Designing a minibinder against a Sphingomonadales glycosyltransferase

An arginine sits in a loop on the target, a glycosyltransferase from Sphingomonadales, offering both a positive charge and a long hydrocarbon stem. Nearby lie the edge of a strand and helices that mix leucines with acidic residues. A 63-residue minibinder faces this site.

Target sequence: MSQPSLYIFCRWPAPGKAKTRLIPRFGEAGAAAIYAKLLQHTIAVARASGLPFELRVTGAEPDVFRSAFGEDLAITDQGDGSLSEKLARVPPPAIVIGSDCPGLTEQHLWAASDTLALEEVVIGPASDGGYYLLGYNSDARFAFEGIAWSTDKVFEQTLGRFTERGMRAGILPELSDVDEPDDLEEWPDFLP

Starting binder: MKARVKIKLEPTKNGIIAFITVHVDGREFQLAQLHKDKDEAVAYDEGLEYAEEFLRDYEEARR

A model of the two together, with the target as the first chain:
Amino acid sequence: MSQPSLYIFCRWPAPGKAKTRLIPRFGEAGAAAIYAKLLQHTIAVARASGLPFELRVTGAEPDVFRSAFGEDLAITDQGDGSLSEKLARVPPPAIVIGSDCPGLTEQHLWAASDTLALEEVVIGPASDGGYYLLGYNSDARFAFEGIAWSTDKVFEQTLGRFTERGMRAGILPELSDVDEPDDLEEWPDFLP
Amino acid sequence: MKARVKIKLEPTKNGIIAFITVHVDGREFQLAQLHKDKDEAVAYDEGLEYAEEFLRDYEEARR
């Protein structure tokens, strides 16, 4: 089984556009800085994993991300379209992650890669009803169709797409994203 | 190969999620599937079948 490539979906940490529920407590710049720290953490974990990886970006040109997060980064613009269409462009074998989980470690990424040696699919569920990780060995574009993104039904709907195809899904430990100010109580290093 | 299997059924609005935990060789693996009907006995039995398929593939991969 070939080694999956890791894809980090992220946006530019623009004041007023990133982590807007954090703005009342931390201001627009503070909320953006928290997100930038989460993205920096995610990139550091990806480096520690040893997997080949790239960023799939929106909100700024790739060179802006390289200047802020690393000149050596492989980066592709997400392109136009819905989140489903953007995810559909990722070629298998792949591990796709967001950039919102301070608890993500390289052990999660190793577990995903190990799971893909035995299963066609691996999912890392998020406590909000989404997922922080989706990995797959072959075409999974059907799994992005008709998903109610930004709802608490994303994990269930995605799992259903795989189950109705008779595909087993391996499950990683659940993680929480940072979305509300109280979420940072356990993660003080991410404060601005 | 010695394995333990645990199945936890979680009802949802649209069905039942079976979380299947397999302990084998000191390692823990979790699988899941969504059953659109609400028949817990079927969900449990299919979860056991998934665990058995997983264990067969796990044993083959070790060779």

All structures and outcomes here come from a model's predictions, and none has been measured in an experiment. Each design makes one or more substitutions in the baseline, the best binder so far. Residues numbered above 100 belong to the target, and the others named here belong to the binder.

What does p.Phe29Trp do in the binder's third strand?

Prediction: affinity increases, and this design becomes the baseline. Phe29 only grazes the target's Leu118, whereas tryptophan rests against both Leu118 and Asp114. Elsewhere, binder Arg27 reaches Asp114 and Tyr50 gains a hydrogen bond to Glu119, while Gln33 loses its packing with Thr163. The larger ring may help by covering a part of the target helix that this binder otherwise leaves open.

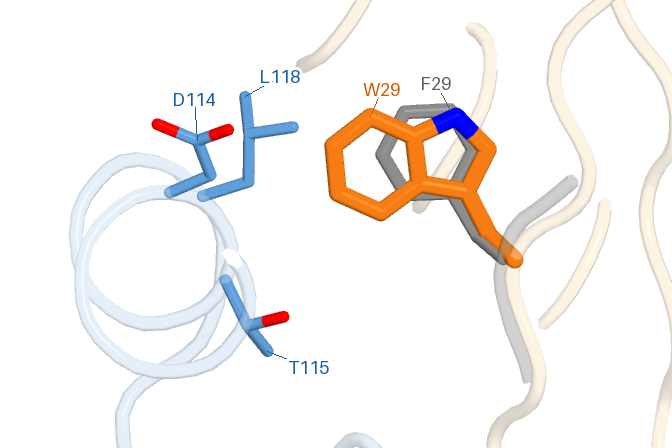
The p.Phe29Trp substitution, with the old side chain gray, the new one orange, and target Asp114, Thr115 and Leu118 blue. These views use one predicted model apiece and draw its polar contacts as dashes; only those that persist from model to model count as bonds in the text.

How does a charge reversal in the binder's helix, p.Asp57Lys, fare?

Prediction: affinity is about the same, so the baseline stays. Aspartate forms a salt bridge with the target's Arg168, and lysine forms one with Glu119 instead. With both charges within reach, one pairing may simply replace the other.

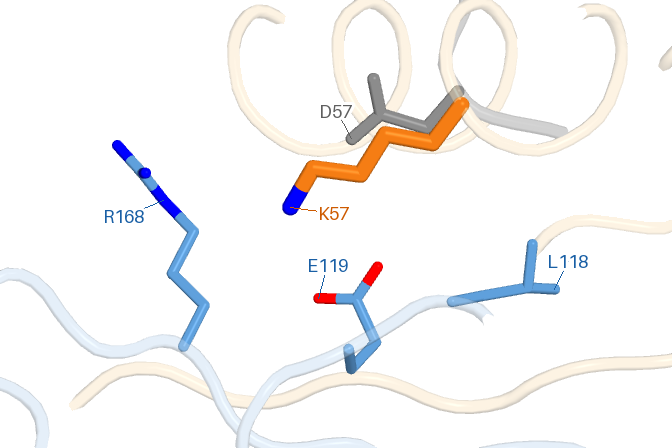
The p.Asp57Lys substitution beside target Leu118, Glu119 and Arg168.

What follows from p.Phe54Val in the same helix?

Prediction: affinity decreases sharply, and Phe54 is kept. Its ring lies against the target's Leu118 and Glu119, while valine meets only Arg168. Binder Arg27 and Trp29 also lose their contacts with Asp114. Valine is probably too short to fill the ring's space.

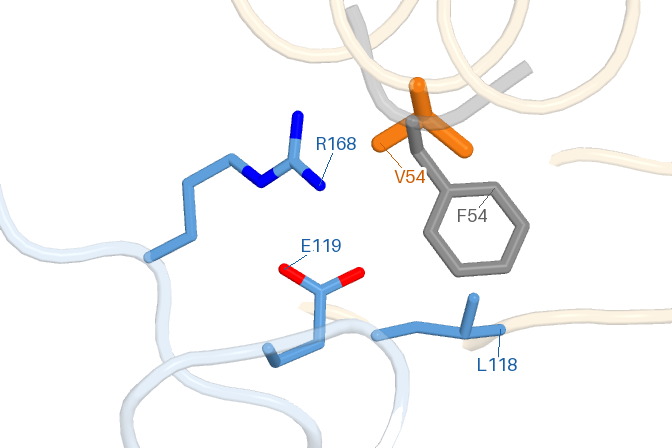
The p.Phe54Val substitution with target Leu118, Glu119 and Arg168.

Does p.Gln30Tyr, in the third strand, make a difference?

Prediction: affinity decreases, so Gln30 remains. Both residues touch the target's Ile171 and share a backbone hydrogen bond with it. Binder Asn14 gains contacts with Glu156, and Tyr50 trades its hydrogen bond to Glu119 for one to the Met167 backbone. These shifts do not clearly explain the loss.

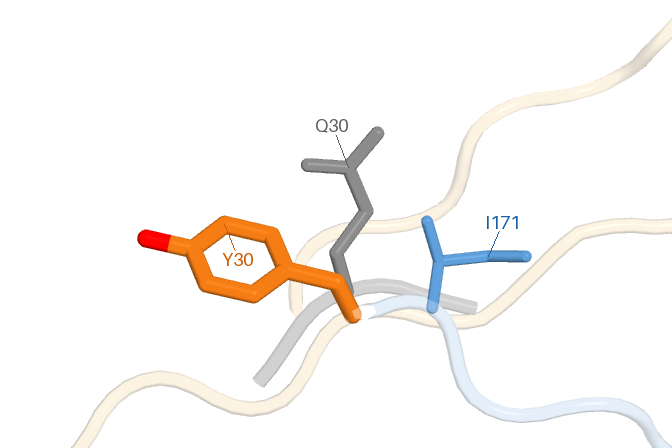
The p.Gln30Tyr substitution next to target Ile171.

What happens with p.Asp57Pro?

Prediction: there is a large decrease in affinity, and the baseline stands. The salt bridge to the target's Arg168 disappears and proline finds no lasting partner, although Trp29 picks up Thr115. Lysine gives up the same bridge harmlessly, so the likelier cause is proline itself, which lacks the backbone amide hydrogen that holds helical turns together.

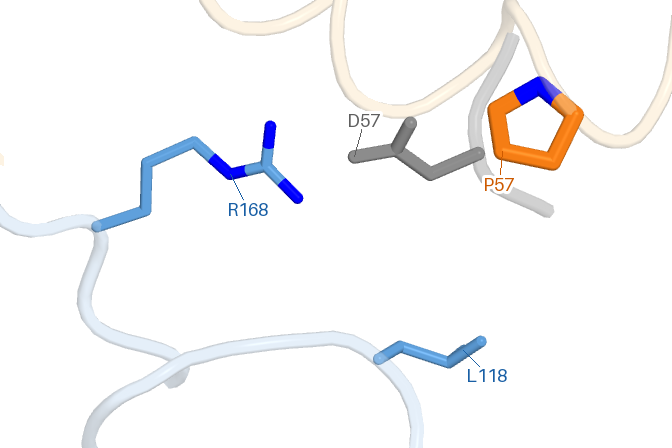
The p.Asp57Pro substitution near target Leu118 and Arg168.

How does the binder's helix take p.Tyr50Ser?

Prediction: affinity increases, and Ser50 joins Trp29 in the baseline. Tyrosine leans on the target's Arg168 and hydrogen bonds to Glu119 and the Ala169 backbone. Serine keeps only the Arg168 contact, so the contacts alone do not explain the gain. Perhaps a small side chain lets the helix settle more comfortably.

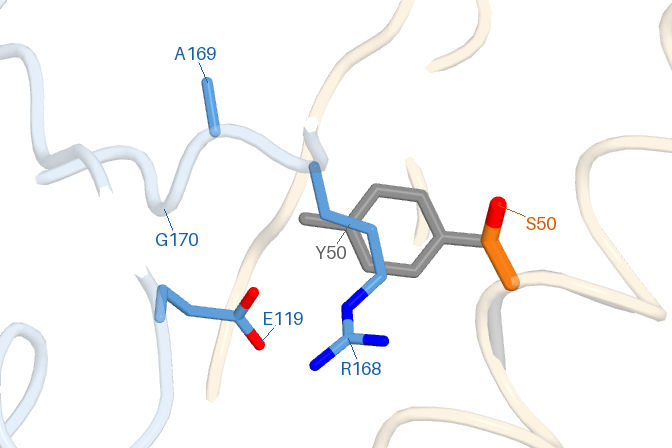
The p.Tyr50Ser substitution with target Glu119, Arg168, Ala169 and Gly170.

What comes of shortening an acid in that helix with p.Glu53Asp?

Prediction: affinity holds level, and Glu53 stays. Glutamate forms a salt bridge with the target's Arg168, which aspartate hardly reaches. The arginine loses contact with binder Ser50 but meets Leu31 and Gln33, which may compensate.

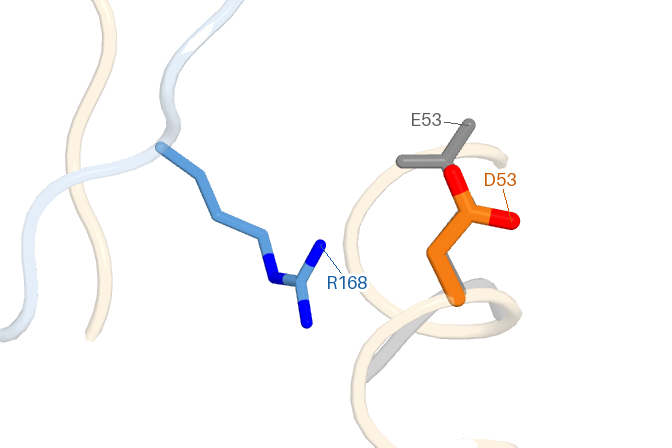
The p.Glu53Asp substitution beside target Arg168.

What do p.Leu34Gln, p.Ser50Val and p.Glu53Phe do together?

Prediction: affinity decreases steeply, and none is carried forward. In the third strand, Leu34 nestles against the target's Glu156, Leu159 and Gly160. Glutamine keeps the latter two contacts and the backbone hydrogen bond to Thr163, but now hydrogen bonds to Glu156. In the helix, Val50 touches Arg168 as serine does, while Phe53 gives up the salt bridge. Burying a polar amide or losing the charge pair could be costly, but the effects cannot be separated.

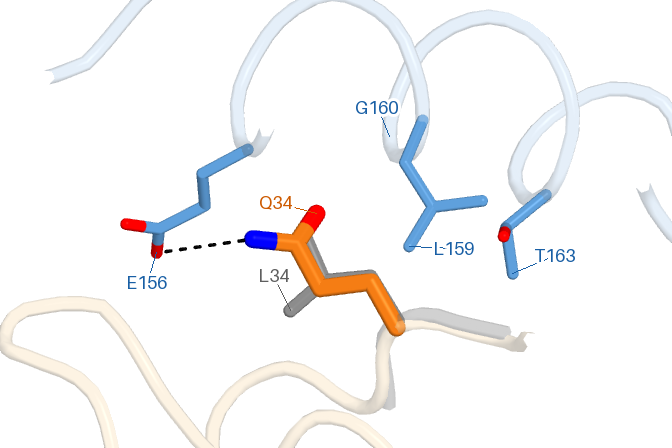
The p.Leu34Gln substitution with target Glu156, Leu159, Gly160 and Thr163.

What is the effect of introducing a charge with p.Phe54Arg?

Prediction: affinity decreases, leaving the baseline as it is. Arginine preserves contact with the target's Leu118, hydrogen bonds to its backbone and forms a salt bridge with Glu119, but also sits near the positive Arg168. Binder Arg27 loses Asp114 and Ile17 loses Leu159, while Phe19 gains Ile171 and Gln33 gains Thr163. The new polar bonds apparently cannot replace a broad nonpolar ring.

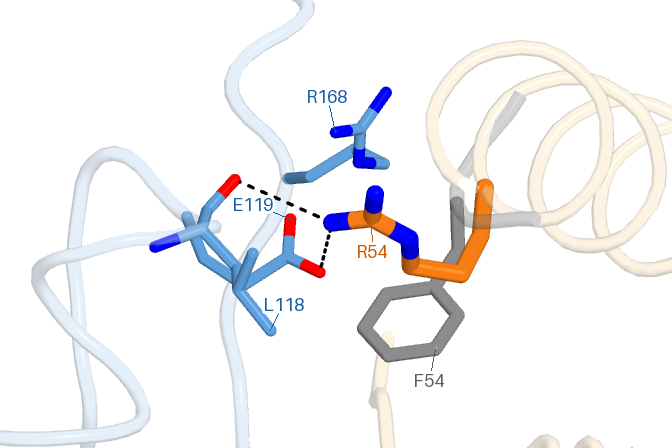
The p.Phe54Arg substitution among target Leu118, Glu119 and Arg168.

How does the combination of p.Phe19Trp, p.Gln33Glu and p.Ala61Tyr fare?

Prediction: affinity increases, and all three enter the baseline. In the second strand, Phe19 only brushes the target's Phe155, whereas tryptophan lies against Phe155 and Ile171. In the helix, Ala61 scarcely reaches Leu118, whereas tyrosine covers Ala117 and Leu118. Position 33 stays at the fringe, now also near Arg168. Binder Phe54 adds contact with Arg168, and Tyr58 with Leu118. Wider nonpolar coverage is a plausible cause, though no single substitution can take the credit.

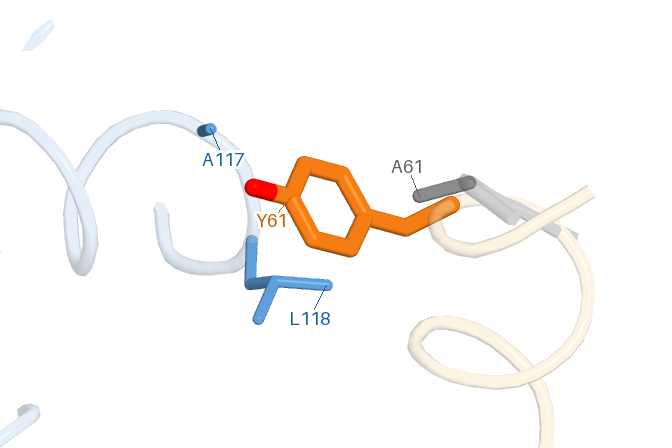
The p.Ala61Tyr substitution beside target Ala117 and Leu118.

What does p.Asp57Lys do on this baseline?

Prediction: affinity is essentially unchanged, and Asp57 is retained. The salt bridge gives way to a positive charge near the target's Arg168, and Phe54 loses its contact with that arginine. However, lysine rests on Leu118 and binder Lys36 settles against Glu164, so gains and losses may cancel.

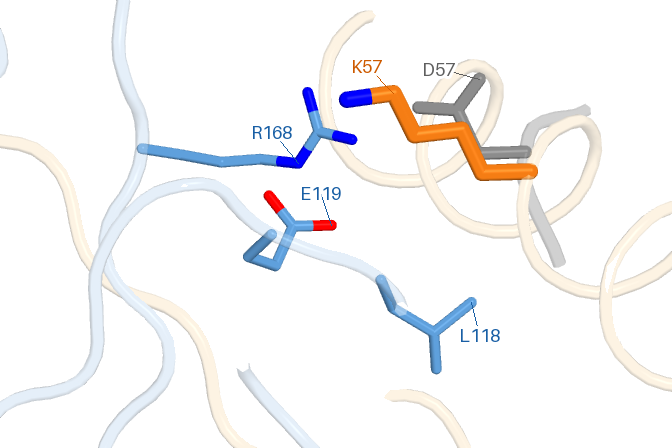
The p.Asp57Lys substitution with target Leu118, Glu119 and Arg168.

Does p.Thr12Ile, in a binder loop, change anything?

Prediction: there is no clear change in affinity, so Thr12 stays. Both side chains touch the target's Glu156, but only threonine has a hydroxyl to hydrogen bond with it. That bond seems to contribute little, perhaps because water can take its place.

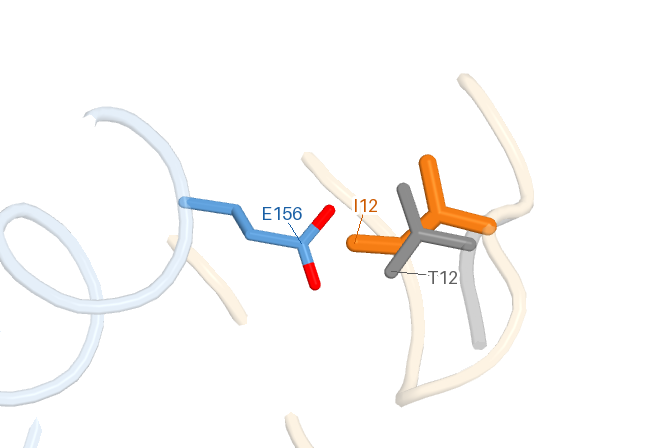
The p.Thr12Ile substitution next to target Glu156.

How does p.Phe54Arg fare with Trp19, Glu33 and Tyr61 in place?

Prediction: affinity decreases greatly, and Phe54 remains. Arginine still touches the target's Leu118 and Glu119 and forms a salt bridge with the latter, but lacks the ring's contact with Arg168. Binder Trp29 and Tyr58 both come away from Leu118, and Arg27 loses its bridge to Asp114. This suggests that phenylalanine supports a whole cluster of contacts.

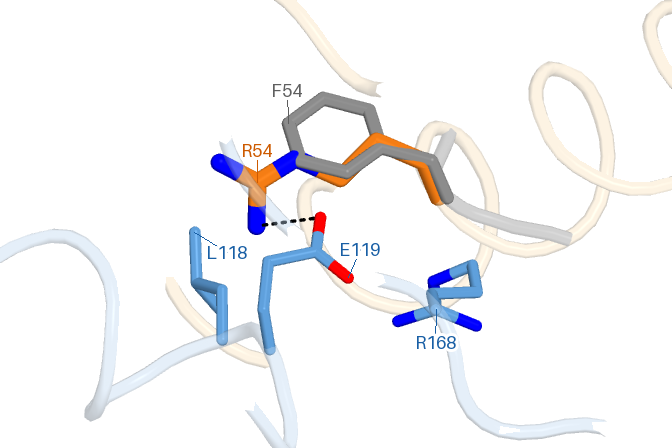
The p.Phe54Arg substitution beside target Leu118, Glu119 and Arg168.

What happens when p.Asn14Glu puts an acid in the binder's loop?

Prediction: affinity stays much the same, and the baseline is kept. Asparagine hydrogen bonds to the target's Glu156 through both backbone and side chain. Glutamate remains in contact but loses those bonds and brings like charges together. A flexible loop open to water may soften that penalty.

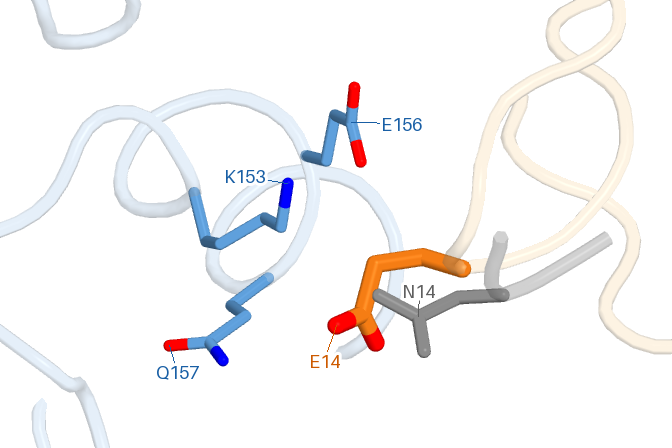
The p.Asn14Glu substitution with target Lys153, Glu156 and Gln157.

What is the joint effect of p.Asn14Asp, p.Gln30Ser and p.Glu33Gln?

Prediction: affinity is about level, and none is adopted. Asp14 exchanges the hydrogen bonds to the target's Glu156 for a salt bridge with Lys153, while staying near the negative Glu156. Ser30 retains both the backbone bond and the contact with Ile171, and Gln33 remains peripheral. The strand pairing seems not to need glutamine at position 30, although opposing effects could be hidden here.

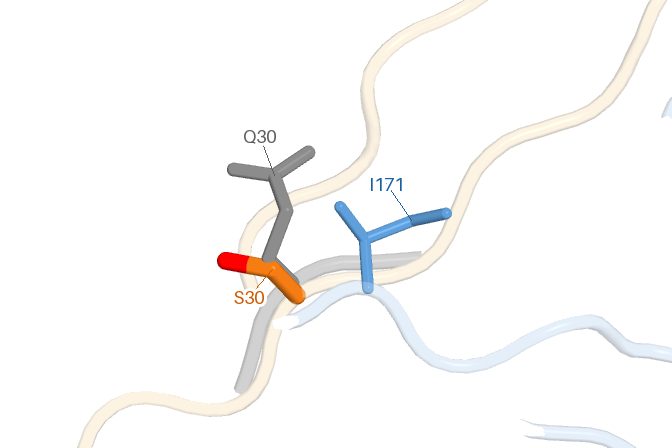
The p.Gln30Ser substitution beside target Ile171.

What does p.Trp29Ile do?

Prediction: affinity shows no real change, so Trp29 stays. Tryptophan lies against the target's Leu118, while isoleucine makes no persistent contact. Binder Arg27 loses its bridge to Asp114, but Tyr61 reaches that residue and Lys36 hydrogen bonds to the Glu164 backbone. Tyr61 may now supply enough coverage of this target helix.

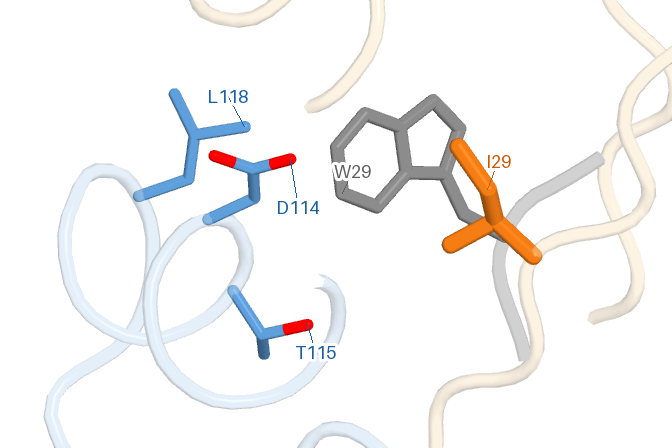
The p.Trp29Ile substitution with target Asp114, Thr115 and Leu118.

And what of returning to the starting residue with p.Trp29Phe?

Prediction: affinity is roughly unchanged, and the baseline keeps Trp29. Phenylalanine only skims the target's Leu118, and binder Tyr58 loses its contact there too. Tryptophan's earlier advantage therefore appears to depend on the rest of the binder.

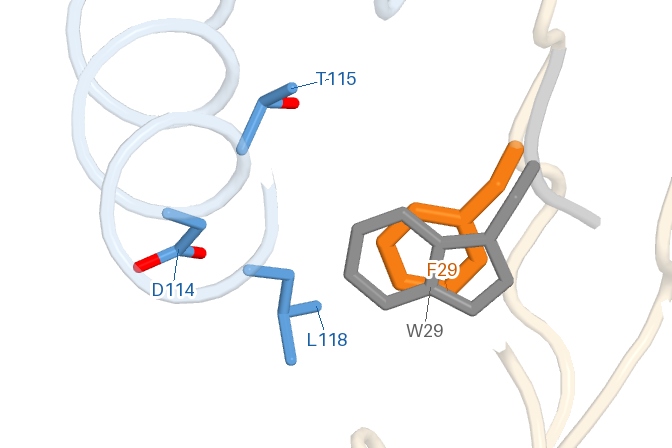
The p.Trp29Phe substitution near target Asp114, Thr115 and Leu118.

How does the third strand respond to p.Leu31Val?

Prediction: affinity holds steady, and Leu31 is kept. Leucine contacts the target's Glu119, while valine also meets Arg168 and Ala169, and binder Tyr61 gains Asp114. The added contacts bring no evident benefit, suggesting that either aliphatic side chain fits.

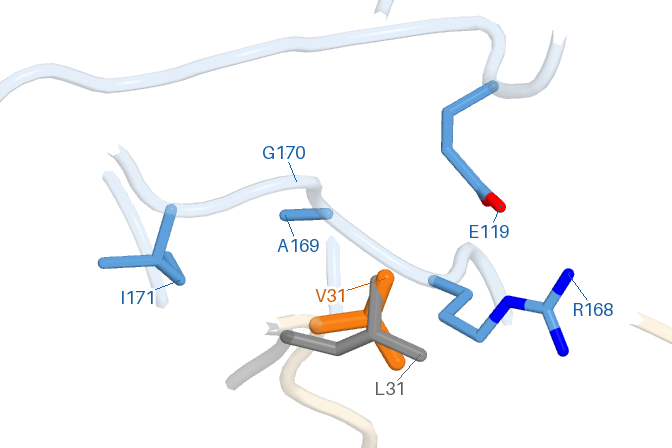
The p.Leu31Val substitution with target Glu119, Arg168, Ala169, Gly170 and Ile171.

The best design overall carries p.Phe19Trp, p.Phe29Trp, p.Gln33Glu, p.Tyr50Ser and p.Ala61Tyr. Its predicted affinity increases greatly over the starting binder's, and its interface is modelled with confidence.

Final binder: MKARVKIKLEPTKNGIIAWITVHVDGREWQLAELHKDKDEAVAYDEGLESAEEFLRDYEEYRR

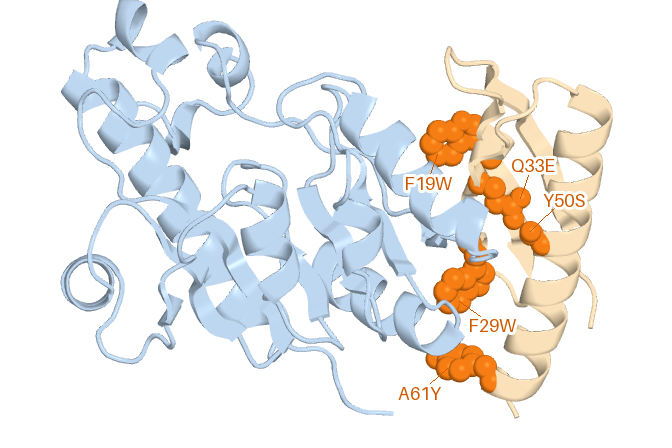
The final complex, with the target pale blue, the binder pale orange and the side chains that differ from the start as orange spheres.

The predictions favor a binder that pairs a strand with the target's strand edge and covers the nonpolar surfaces beside it. The backbones of binder Gln30 and Ala32 bond to the target's Ile171 and Ala169, while Leu34 lies against Leu159 and Gly160. The clearest side chain preference is for the nonpolar ring of Phe54 against Leu118 and Glu119. Large aromatics at positions 19 and 61, facing Phe155 and Leu118, are favored as part of a group with Glu33. With that group present, position 29 accepts tryptophan, phenylalanine or isoleucine. Beside the target's Arg168, a small serine at position 50 is preferred to tyrosine.

Individual polar contacts from binder positions 12, 14, 53 and 57 can be traded with little change in predicted affinity. The choices to avoid are valine or arginine at 54, proline in the helix at 57, tyrosine at 30, and the combination of Gln34, Val50 and Phe53.